# Reshaping an antibody against a cyclophilin-like protein

The target was a bacterial cyclophilin TM1367-like domain-containing protein: MRKIVIRAGGVSIRAKLLDTPTAERIWAALPIEAAARTWGEEVYFDAPVSSAAEPDARVVVKPGDIAFWPDGDAIAIGFGPTPLSRTRGEIRLAGPSNVWAKALDDVRQLKCVHPGVAISIQEDG

The starting antibody Fv, with heavy (H:) and light (L:) chains each numbered sequentially: VH: QVQLVQSGAEVKKPGASVKVSCKAFGYTFNELQIHWVRQAPGQGLEWVGWIFIFFDKPKYAQKFQGRVTMTRDTSISTAYMELSRLRSDDTAVYYCARRFLEDVYYYLGVWGQGTMVTVSS VL: DIQMTQSPSSVSASVGDRVTIACRASQDIRSYFNWYQQRPGKAPQLLIYAATTLQSGVPSRFSGSGSGTDFTLTINSLQPEDFATYYCQQMYSARSTFGGGTKLEIK

A model of the two together, with the target as the first chain:
Amino acid sequence: MRKIVIRAGGVSIRAKLLDTPTAERIWAALPIEAAARTWGEEVYFDAPVSSAAEPDARVVVKPGDIAFWPDGDAIAIGFGPTPLSRTRGEIRLAGPSNVWAKALDDVRQLKCVHPGVAISIQEDG
Amino acid sequence: QVQLVQSGAEVKKPGASVKVSCKAFGYTFNELQIHWVRQAPGQGLEWVGWIFIFFDKPKYAQKFQGRVTMTRDTSISTAYMELSRLRSDDTAVYYCARRFLEDVYYYLGVWGQGTMVTVSS
Amino acid sequence: DIQMTQSPSSVSASVGDRVTIACRASQDIRSYFNWYQQRPGKAPQLLIYAATTLQSGVPSRFSGSGSGTDFTLTINSLQPEDFATYYCQQMYSARSTFGGGTKLEIK
């Protein structure tokens, strides 16, 4: 089981990779360095990979889902409502996205992350 | 019925800029996904780029990086493409096209009528 | 970037003929692939999306096949209105690309 650590400023989120084509591409591109952007209760950042939407891509995700947004070539981590959310409990992404990892830590810690904060993703030992 | 209407033909000198508009009819403001494609006289289709309405994160073909800016005004359902530092080889018909999504498959299902941009001395 | 190579660049055929046009992608794009038709002086029109799915209103004499890197458009029993230029397109990447086109001319 492959594991990673996502660091965003002072926040660290451990995650386990799923067995998906998107996960394989992101794993092969590690380590990743980026700068955070925000969109409601979502942190997103550029990934140095491209992938089309997978057949099971989804727009609505659950807390702890770590997604790849093909339109933006970006990793997206939602932890609450976004500007497109239809209810306060809904995490709605900008379009069909590939969930490629599951967080092992509480992603609501990302609430303190501001635009421009350095992001890193590395293998977790 | 979905329809895209583009601004009229433009004649420009080298070094100038052009801004082409594309007004959409028949869809909601939060679904405007417009791609830009150009075609020089007698040549094939060339993808220029697109922008997603919710992020400042456009996607442009590499050859246009630094010269093209794509924007939109959702209040009037209009997309824009601005191309700067024009050269004679930018002479082309510029099309806007609405992207559609079926399942996970995107395609350009509705096209504007095209805007001829002529760059000459 | 993903390059799309169409062949042939032009084809001469008669009404009633069967024509096959090929398109090859520089990497695996699964079925994230479209065909367009462009008549002289007109904007392009979608024929086929997802490699094999005919757009509503497209005659059944058109068919698409392939996945991965190799794709084919087949037109059975050509009609006068089919003499046009055909373009393939990948939308696997957020940076889309078109093939160079295949001009279908009347013999």
């Amino acid at each position: 089981m492959r594991k990673i650590v996502i660091r965003a400023g002072g926040v660290s989120i451990r995650a386990k990779l799923l067995d998906t084509p998107t996960a394989e591409r992101i794993w092969a591109a590690l380590p990743i360095e980026a700068a955070a952007r925000t969109w409601g209760e979502e942190v997103y950042f550029d990934a140095p990979v491209s992938s089309a939407a997978e057949p099971d891509a989804r727009v609505v995700v659950k807390p702890g889902d770590i997604a790849f947004w093909p339109d933006g070539d970006a990793i997206a981590i939602g932890f609450g409502p976004t500007p497109l959310s239809r209810t306060r409990g809904e995490i709605r992404l900008a379009g069909p996205s590939n969930v490629w990892a599951k967080a092992l830590d509480d992603v609501r810690q990302l609430k303190c992350v501001h635009p421009g904060v350095a992001i890193s993703i590395q293998e977790d030992g | 019925q979905v329809q895209l209407v583009q601004s009229g033909a433009e004649v420009k000198k080298p070094g100038a800029s052009v801004k082409v508009s594309c007004k959409a009819f028949g869809y909601t403001f939060n679904e405007l996904q417009i791609h830009w494609v150009r075609q020089a006289p007698g040549q094939g289709l060339e993808w220029v780029g697109w922008i997603f309405i919710f992020f400042d994160k456009p996607k442009y073909a590499q050859k246009f990086q630094g010269r093209v800016t794509m924007t939109r005004d959702t209040s009037i359902s209009t997309a824009y493409m601005e191309l700067s530092r024009l050269r004679s080889d930018d002479t082309a018909v510029y099309y806007c096209a609405r992207r559609f999504l079926e399942d996970v498959y995107y395609y350009l299902g509705v096209w504007g009528q095209g805007t001829m941009v002529t760059v000459s001395s | 970037d993903i390059q799309m190579t169409q062949s042939p660049s032009s084809v001469s055929a008669s009404v009633g003929d069967r024509v096959t046009i090929a398109c090859r992608a520089s990497q695996d794009i699964r079925s994230y692939f479209n065909w367009y038709q462009q008549r002289p002086g007109k904007a392009p029109q979608l024929l086929i999306y997802a490699a094999t799915t005919l757009q509503s209103g497209v005659p059944s004499r058109f068919s698409g096949s392939g996945s991965g890197t190799d794709f084919t458009l087949t037109i059975n029993s050509l009609q006068p209105e089919d003499f046009a230029t055909y373009y393939c397109q990948q939308m696997y990447s957020a940076r889309s690309t078109f093939g160079g086109g295949t001009k279908l001319e009347i013999k």

All structures and binding effects described here were predicted by computer, not measured in a laboratory.

## Around target D71 and P96

Once the first trial put H:I53P and H:Y106K in the sequence, predicted affinity was higher, and this variant became the current lead. H:Y106 had only grazed D71 and P96 (residues without a prefix are the target's), whereas the lysine formed a salt bridge with D71. H:53 made no steady contact before or after, though three of its neighbours gained packing. Pairing opposite charges plausibly helped, but so might a stiffer loop from the proline.

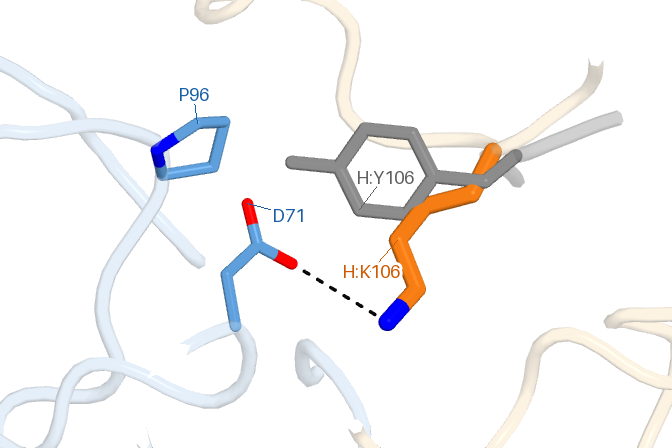
H:Y106K beside D71 and P96, with the old side chain in gray, the new one in orange and target residues in blue. Here and below, any dashes link polar atoms that lie close in one sampled model; the text counts only contacts that most of the models share.

In the H:V104Y and L:A94S variant, predicted recognition of the target was far poorer than in the current lead. H:V104 had packed against P96, and L:A94 against D71. The variant could not be placed reliably on the target, so crowding by the larger tyrosine was only a guess. Neither swap was kept.

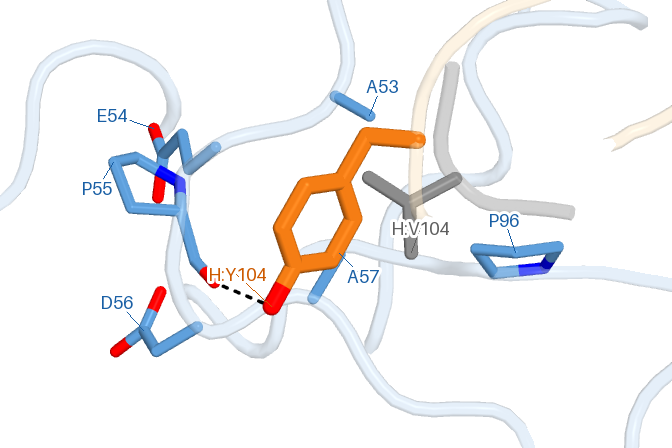
H:V104Y near P96 and the target stretch from A53 to A57.

## The heavy-chain loops and their neighbours

With H:F55L and H:L101I, affinity was expected to increase, and both swaps were carried forward. H:L55 retained the phenylalanine's packing against Y44 and W69, gave up W39 and added a backbone hydrogen bond to R37. H:I101, like the leucine before it, only brushed the target. The antibody also shifted, letting H:R99 hydrogen-bond to the backbone of target A94 and H:K106 rest against P96. The gain may have come from this overall reseating.

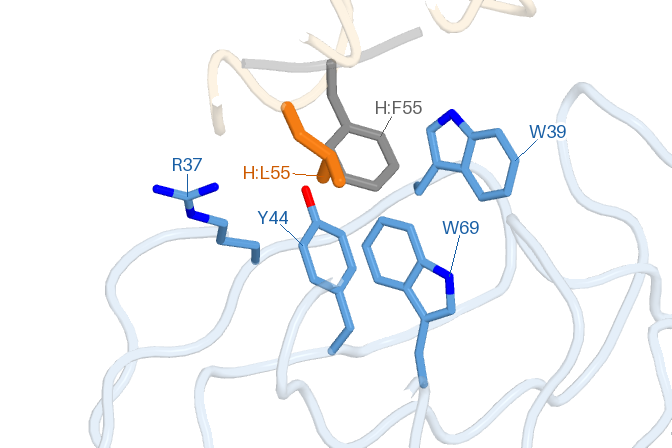
H:F55L among R37, W39, Y44 and W69.

Once H:K57D, H:R99A and L:A94K were in place, computed affinity was much lower, and the current lead stood. H:57 traded a salt bridge with D46 for one with R37 and lost its hydrogen bond to G72. Shortening H:R99 removed its bond to target A94. L:K94 paired with D73, but H:K59 stopped doing so, suggesting that the new salt bridges merely replaced old ones while hydrogen bonds were lost.

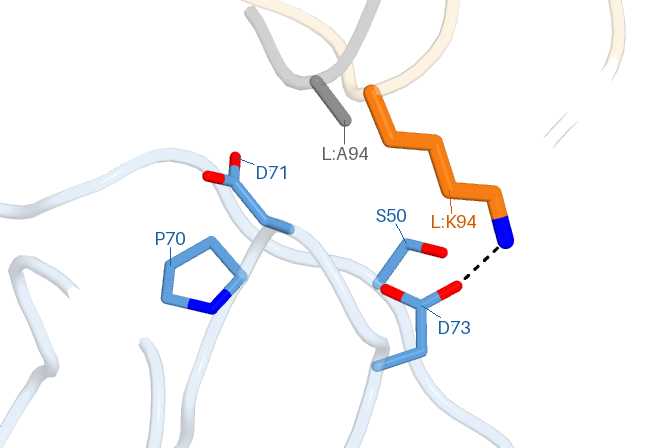
L:A94K beside S50, P70, D71 and D73.

In the H:Q33R and H:F54M variant, modelled recognition fell far below the current lead's, and the pair was dropped. H:Q33 had lacked any steady contact, while H:F54 had leaned on W39. No dependable binding geometry emerged, so the contacts could not show which swap was responsible.

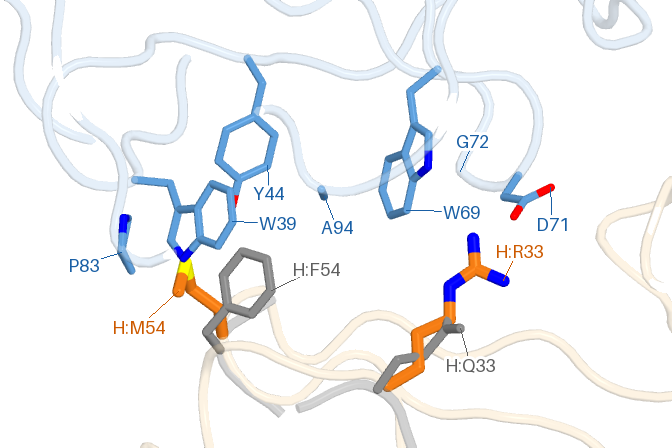
H:Q33R and H:F54M laid onto the earlier pose, near W39, Y44, W69 and D71.

## The light-chain edge near A53

With L:R30L and L:R95Y, affinity was predicted to rise, making this the current lead. L:R30 had hydrogen-bonded to the backbones of A53 and E54, whereas leucine only skimmed A53 and P55. L:95 had no steady contact in either form. L:Y92 picked up a hydrogen bond to the A53 backbone, perhaps compensating, but the contacts did not clearly explain the gain.

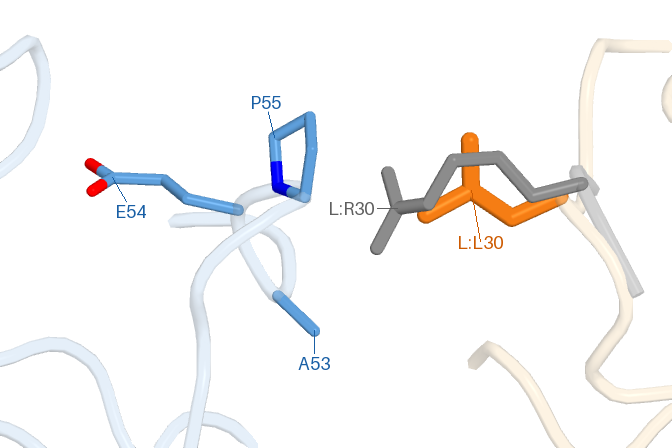
L:R30L next to A53, E54 and P55.

## Along G72 and D73

Once H:F54N and H:K57S were in the sequence, predicted affinity was far lower, and both were discarded. By now H:F54 only grazed W39. H:K57, although close to the like-charged R37, had paired with D46 and hydrogen-bonded to the G72 backbone. A short, neutral serine probably could not do the same, but there was no trustworthy model of the complex to check.

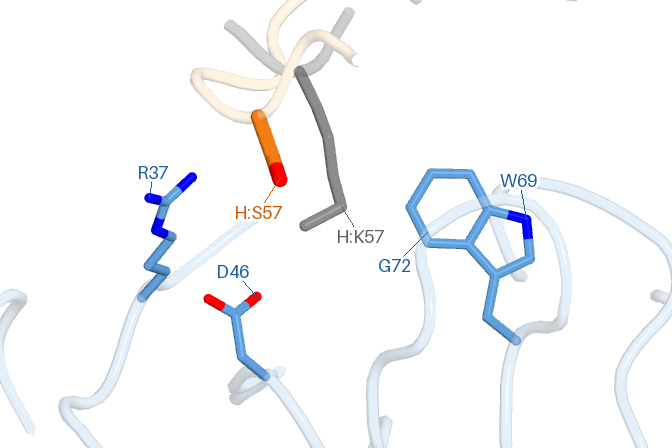
H:K57S with R37, D46, W69 and G72.

In the H:W50Y, H:K59F and H:V104P variant, computed recognition was much poorer, leaving the current lead unchanged. H:W50 had lain against W69 and D71, H:K59 had formed a salt bridge with D73, and H:V104 had packed against R58 and P96. The variant's placement was uncertain. Shrinking a ring, removing a charge and constraining a loop together may have disturbed too much.

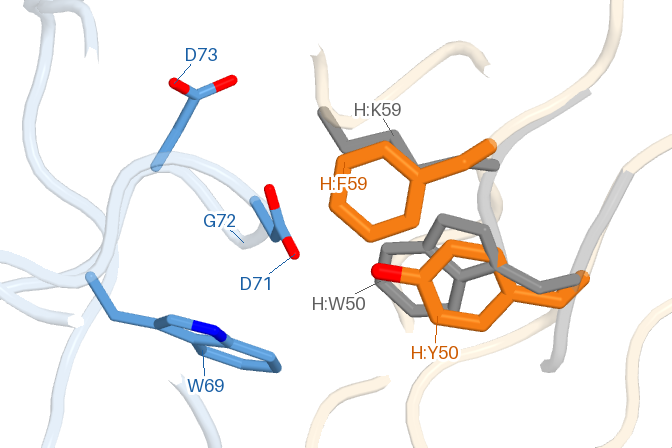
H:W50Y and H:K59F laid onto the earlier pose, beside W69, D71, G72 and D73.

With H:K59R and L:S93K, affinity was expected to drop sharply, and neither was retained. H:K59 had touched G72 while pairing with D73, and L:S93 had scarcely reached D71. Arginine preserves the positive charge and the new lysine adds another, yet no convincing complex formed. Positive charge near these aspartates was apparently not enough on its own.

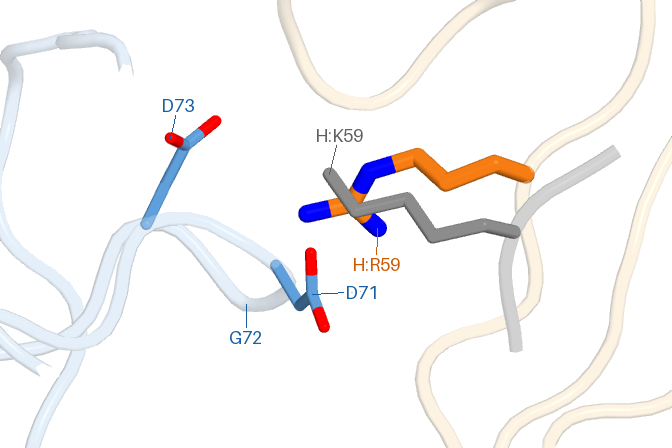
H:K59R next to D71, G72 and D73.

## The aromatic patch of W39, Y44 and W69

Once H:F52L and H:L55S were introduced, modelled affinity was far lower, so the current lead stayed. H:F52 had covered W39, W69 and target A94, while leucine kept only W69 of these and met D71 and G72 instead. H:L55 had by then been packing against all three aromatic residues, but serine just brushed R37. H:W50 also lost W69. New contacts from H:F54 to Y44 and W69 seemingly could not offset the lost hydrophobic cover.

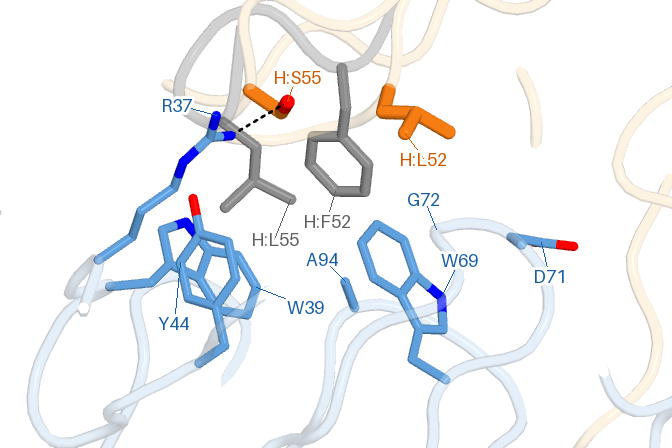
H:F52L and H:L55S facing R37, W39, Y44 and W69.

In the H:E31D, H:F52M and H:F54M variant, predicted recognition improved over the current lead, and all three swaps were adopted. H:M52 preserved the phenylalanine's contacts. Where H:F54 had hardly met W39, H:M54 packed against W39, Y44, W69 and target A94, adding a backbone hydrogen bond to Y44. H:D31 left L84 to hydrogen-bond with W39 and rest on P83. Nearby, H:D56 gained a salt bridge with R37, while H:K57 lost its bridge to D46 and H:L55 gave up W39 and Y44.

Flexible, nonpolar methionine often fits well against aromatic rings, which may explain the gain. Still, H:F54M had fared badly alongside H:Q33R, so its company mattered.

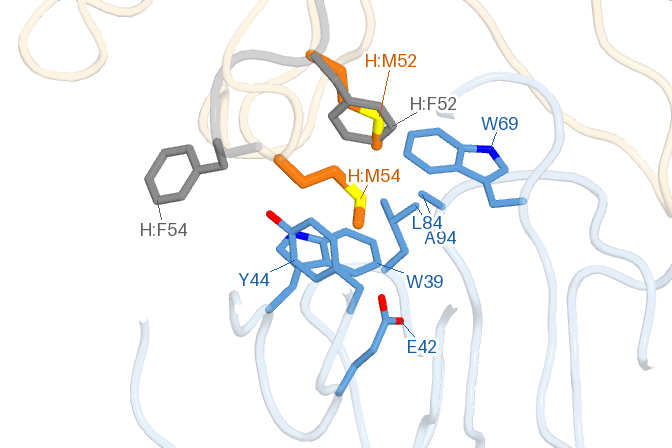
H:F52M and H:F54M against target W39, Y44, W69 and A94.

## The loops around V59, P83 and A52

With H:R99V and H:I101V, affinity was predicted to decrease steeply, and the pair was set aside. H:V99 could not supply the arginine's hydrogen bond to the backbone of target A94, and the shorter H:V101 barely reached V59, where isoleucine had packed. H:Q33 gained a hydrogen bond to D71, apparently too little to repay the loss of reach.

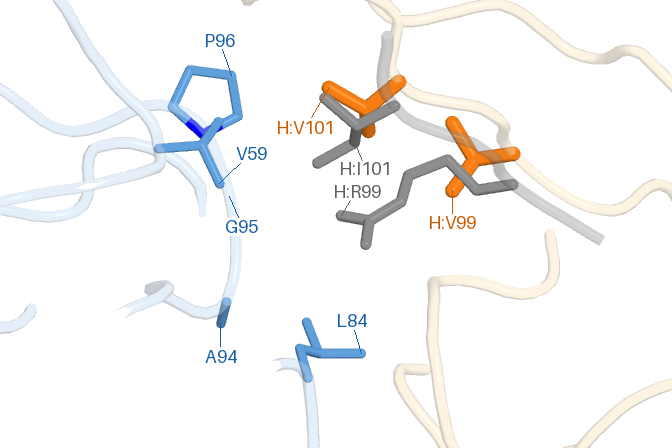
H:R99V and H:I101V near target V59, A94, G95 and P96.

Once H:D31M and L:S93M were in the sequence, computed affinity was much lower, and the current lead held. H:M31 lost the aspartate's hold on W39 and P83 and only grazed L84. L:M93 found new packing on S50 and S51, where serine had just brushed D71. However, the antibody shifted and H:M54 lost Y44 and W69, suggesting that contacts at the edge had come at the aromatic patch's expense.

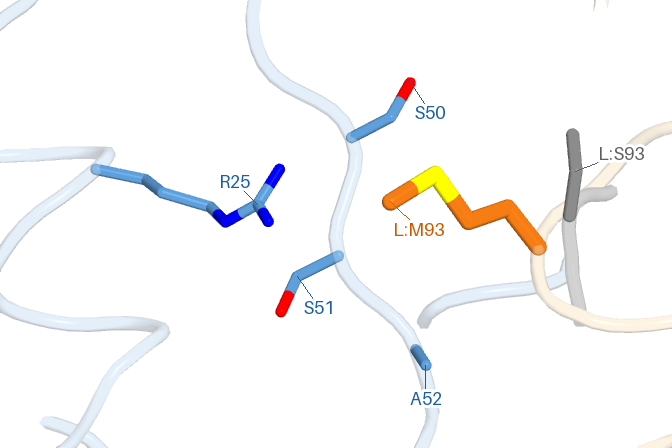
L:S93M near R25, S50, S51 and A52, with the old binder laid onto the new pose.

## From R37 across to D71

In the H:M54D and H:D56P variant, modelled recognition was far poorer than in the current lead, and both swaps were dropped. H:D54 kept the backbone hydrogen bond to Y44 but none of the methionine's packing. H:P56 still touched R37 but could not form a salt bridge. Putting a charge on the aromatic patch and removing one beside the arginine could each have hurt.

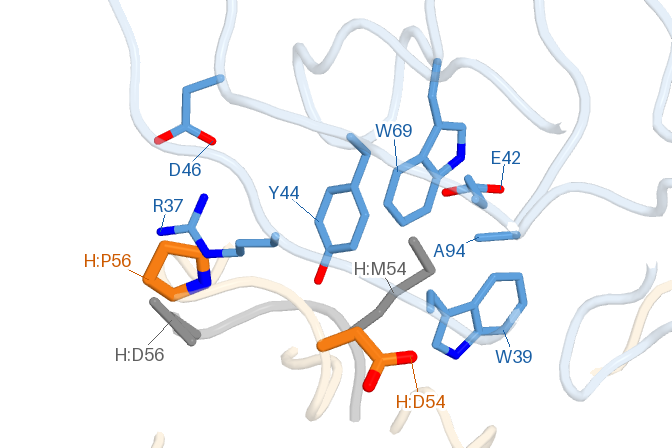
H:M54D and H:D56P beside R37, W39, Y44 and W69.

With H:W50K and H:M52V, affinity was expected to fall a long way, so neither was kept. H:W50 had packed against W69 and D71, and H:M52 against W39, W69 and target A94. The variant had no reliable docked position, but losing a broad ring and a long nonpolar side chain plausibly left W69 poorly covered.

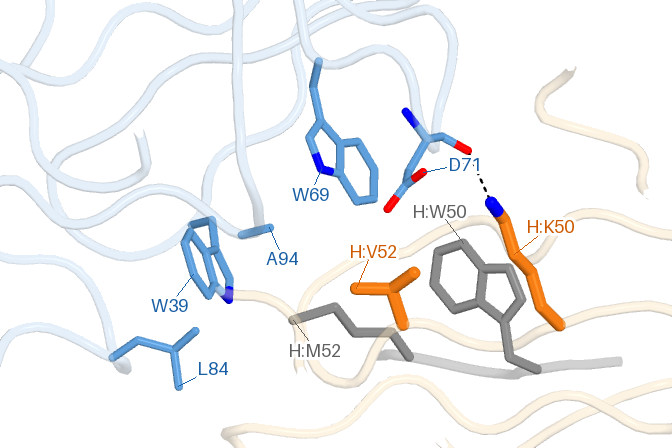
H:W50K and H:M52V near target W39, W69, D71 and A94.

Once H:D56Y, L:S93K and L:A94Y were in place, predicted affinity was far lower, and the current lead remained. H:D56 had paired with R37, L:S93 had brushed D71, and L:A94 had sat against it. The tyrosines removed a charge partner and may have crowded D71, though the modelled complex was too uncertain to confirm either explanation.

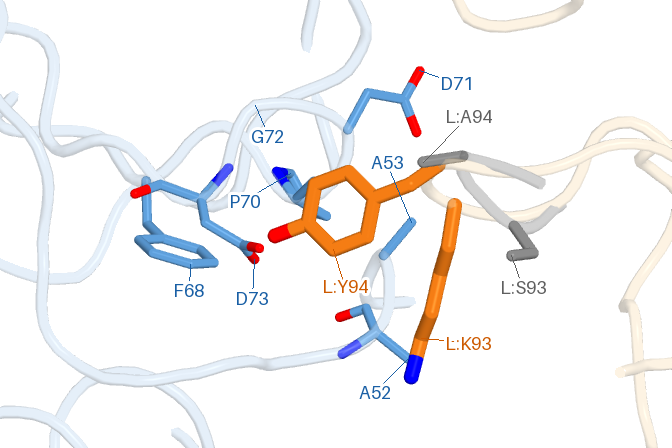
L:S93K and L:A94Y laid onto the earlier pose, near A52, P70, D71 and D73.

## The whole interface

The best design overall came from the eleventh trial and was predicted to bind far better than the start, with a confidently modelled interface. It carried H:E31D, H:F52M, H:I53P, H:F54M, H:F55L, H:L101I, H:Y106K, L:R30L and L:R95Y.

Its sequence was: VH: QVQLVQSGAEVKKPGASVKVSCKAFGYTFNDLQIHWVRQAPGQGLEWVGWIMPMLDKPKYAQKFQGRVTMTRDTSISTAYMELSRLRSDDTAVYYCARRFIEDVYKYLGVWGQGTMVTVSS VL: DIQMTQSPSSVSASVGDRVTIACRASQDILSYFNWYQQRPGKAPQLLIYAATTLQSGVPSRFSGSGSGTDFTLTINSLQPEDFATYYCQQMYSAYSTFGGGTKLEIK

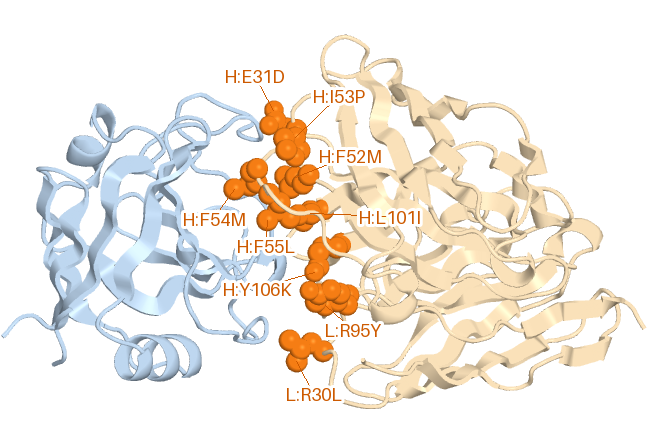
The final complex, with the target in pale blue, the binder in pale orange and side chains that differ from the start as orange spheres.

Every trial combined swaps, so preferences at single positions remain inferences. The predictions favored substantial nonpolar side chains over W39, Y44 and W69: tryptophan at H:50, methionines at H:52 and H:54, and leucine at H:55. Around that patch they favored well-placed polar partners, with H:K106 for D71, H:K59 for D73, H:D56 for R37, H:D31 for W39 and H:R99 for the backbone of target A94. Further packing came from H:I101 on V59, H:V104 and L:Y32 on P96, L:Y92 on A52, and the small L:A94 on D71.

The predictions disfavored variants that put short polar or charged residues on the aromatic patch, shortened H:R99, replaced H:K59 or H:D56, or enlarged L:S93 or L:A94. They favored combinations that extended the cover over the aromatic rings while keeping the salt bridges to D71 and D73.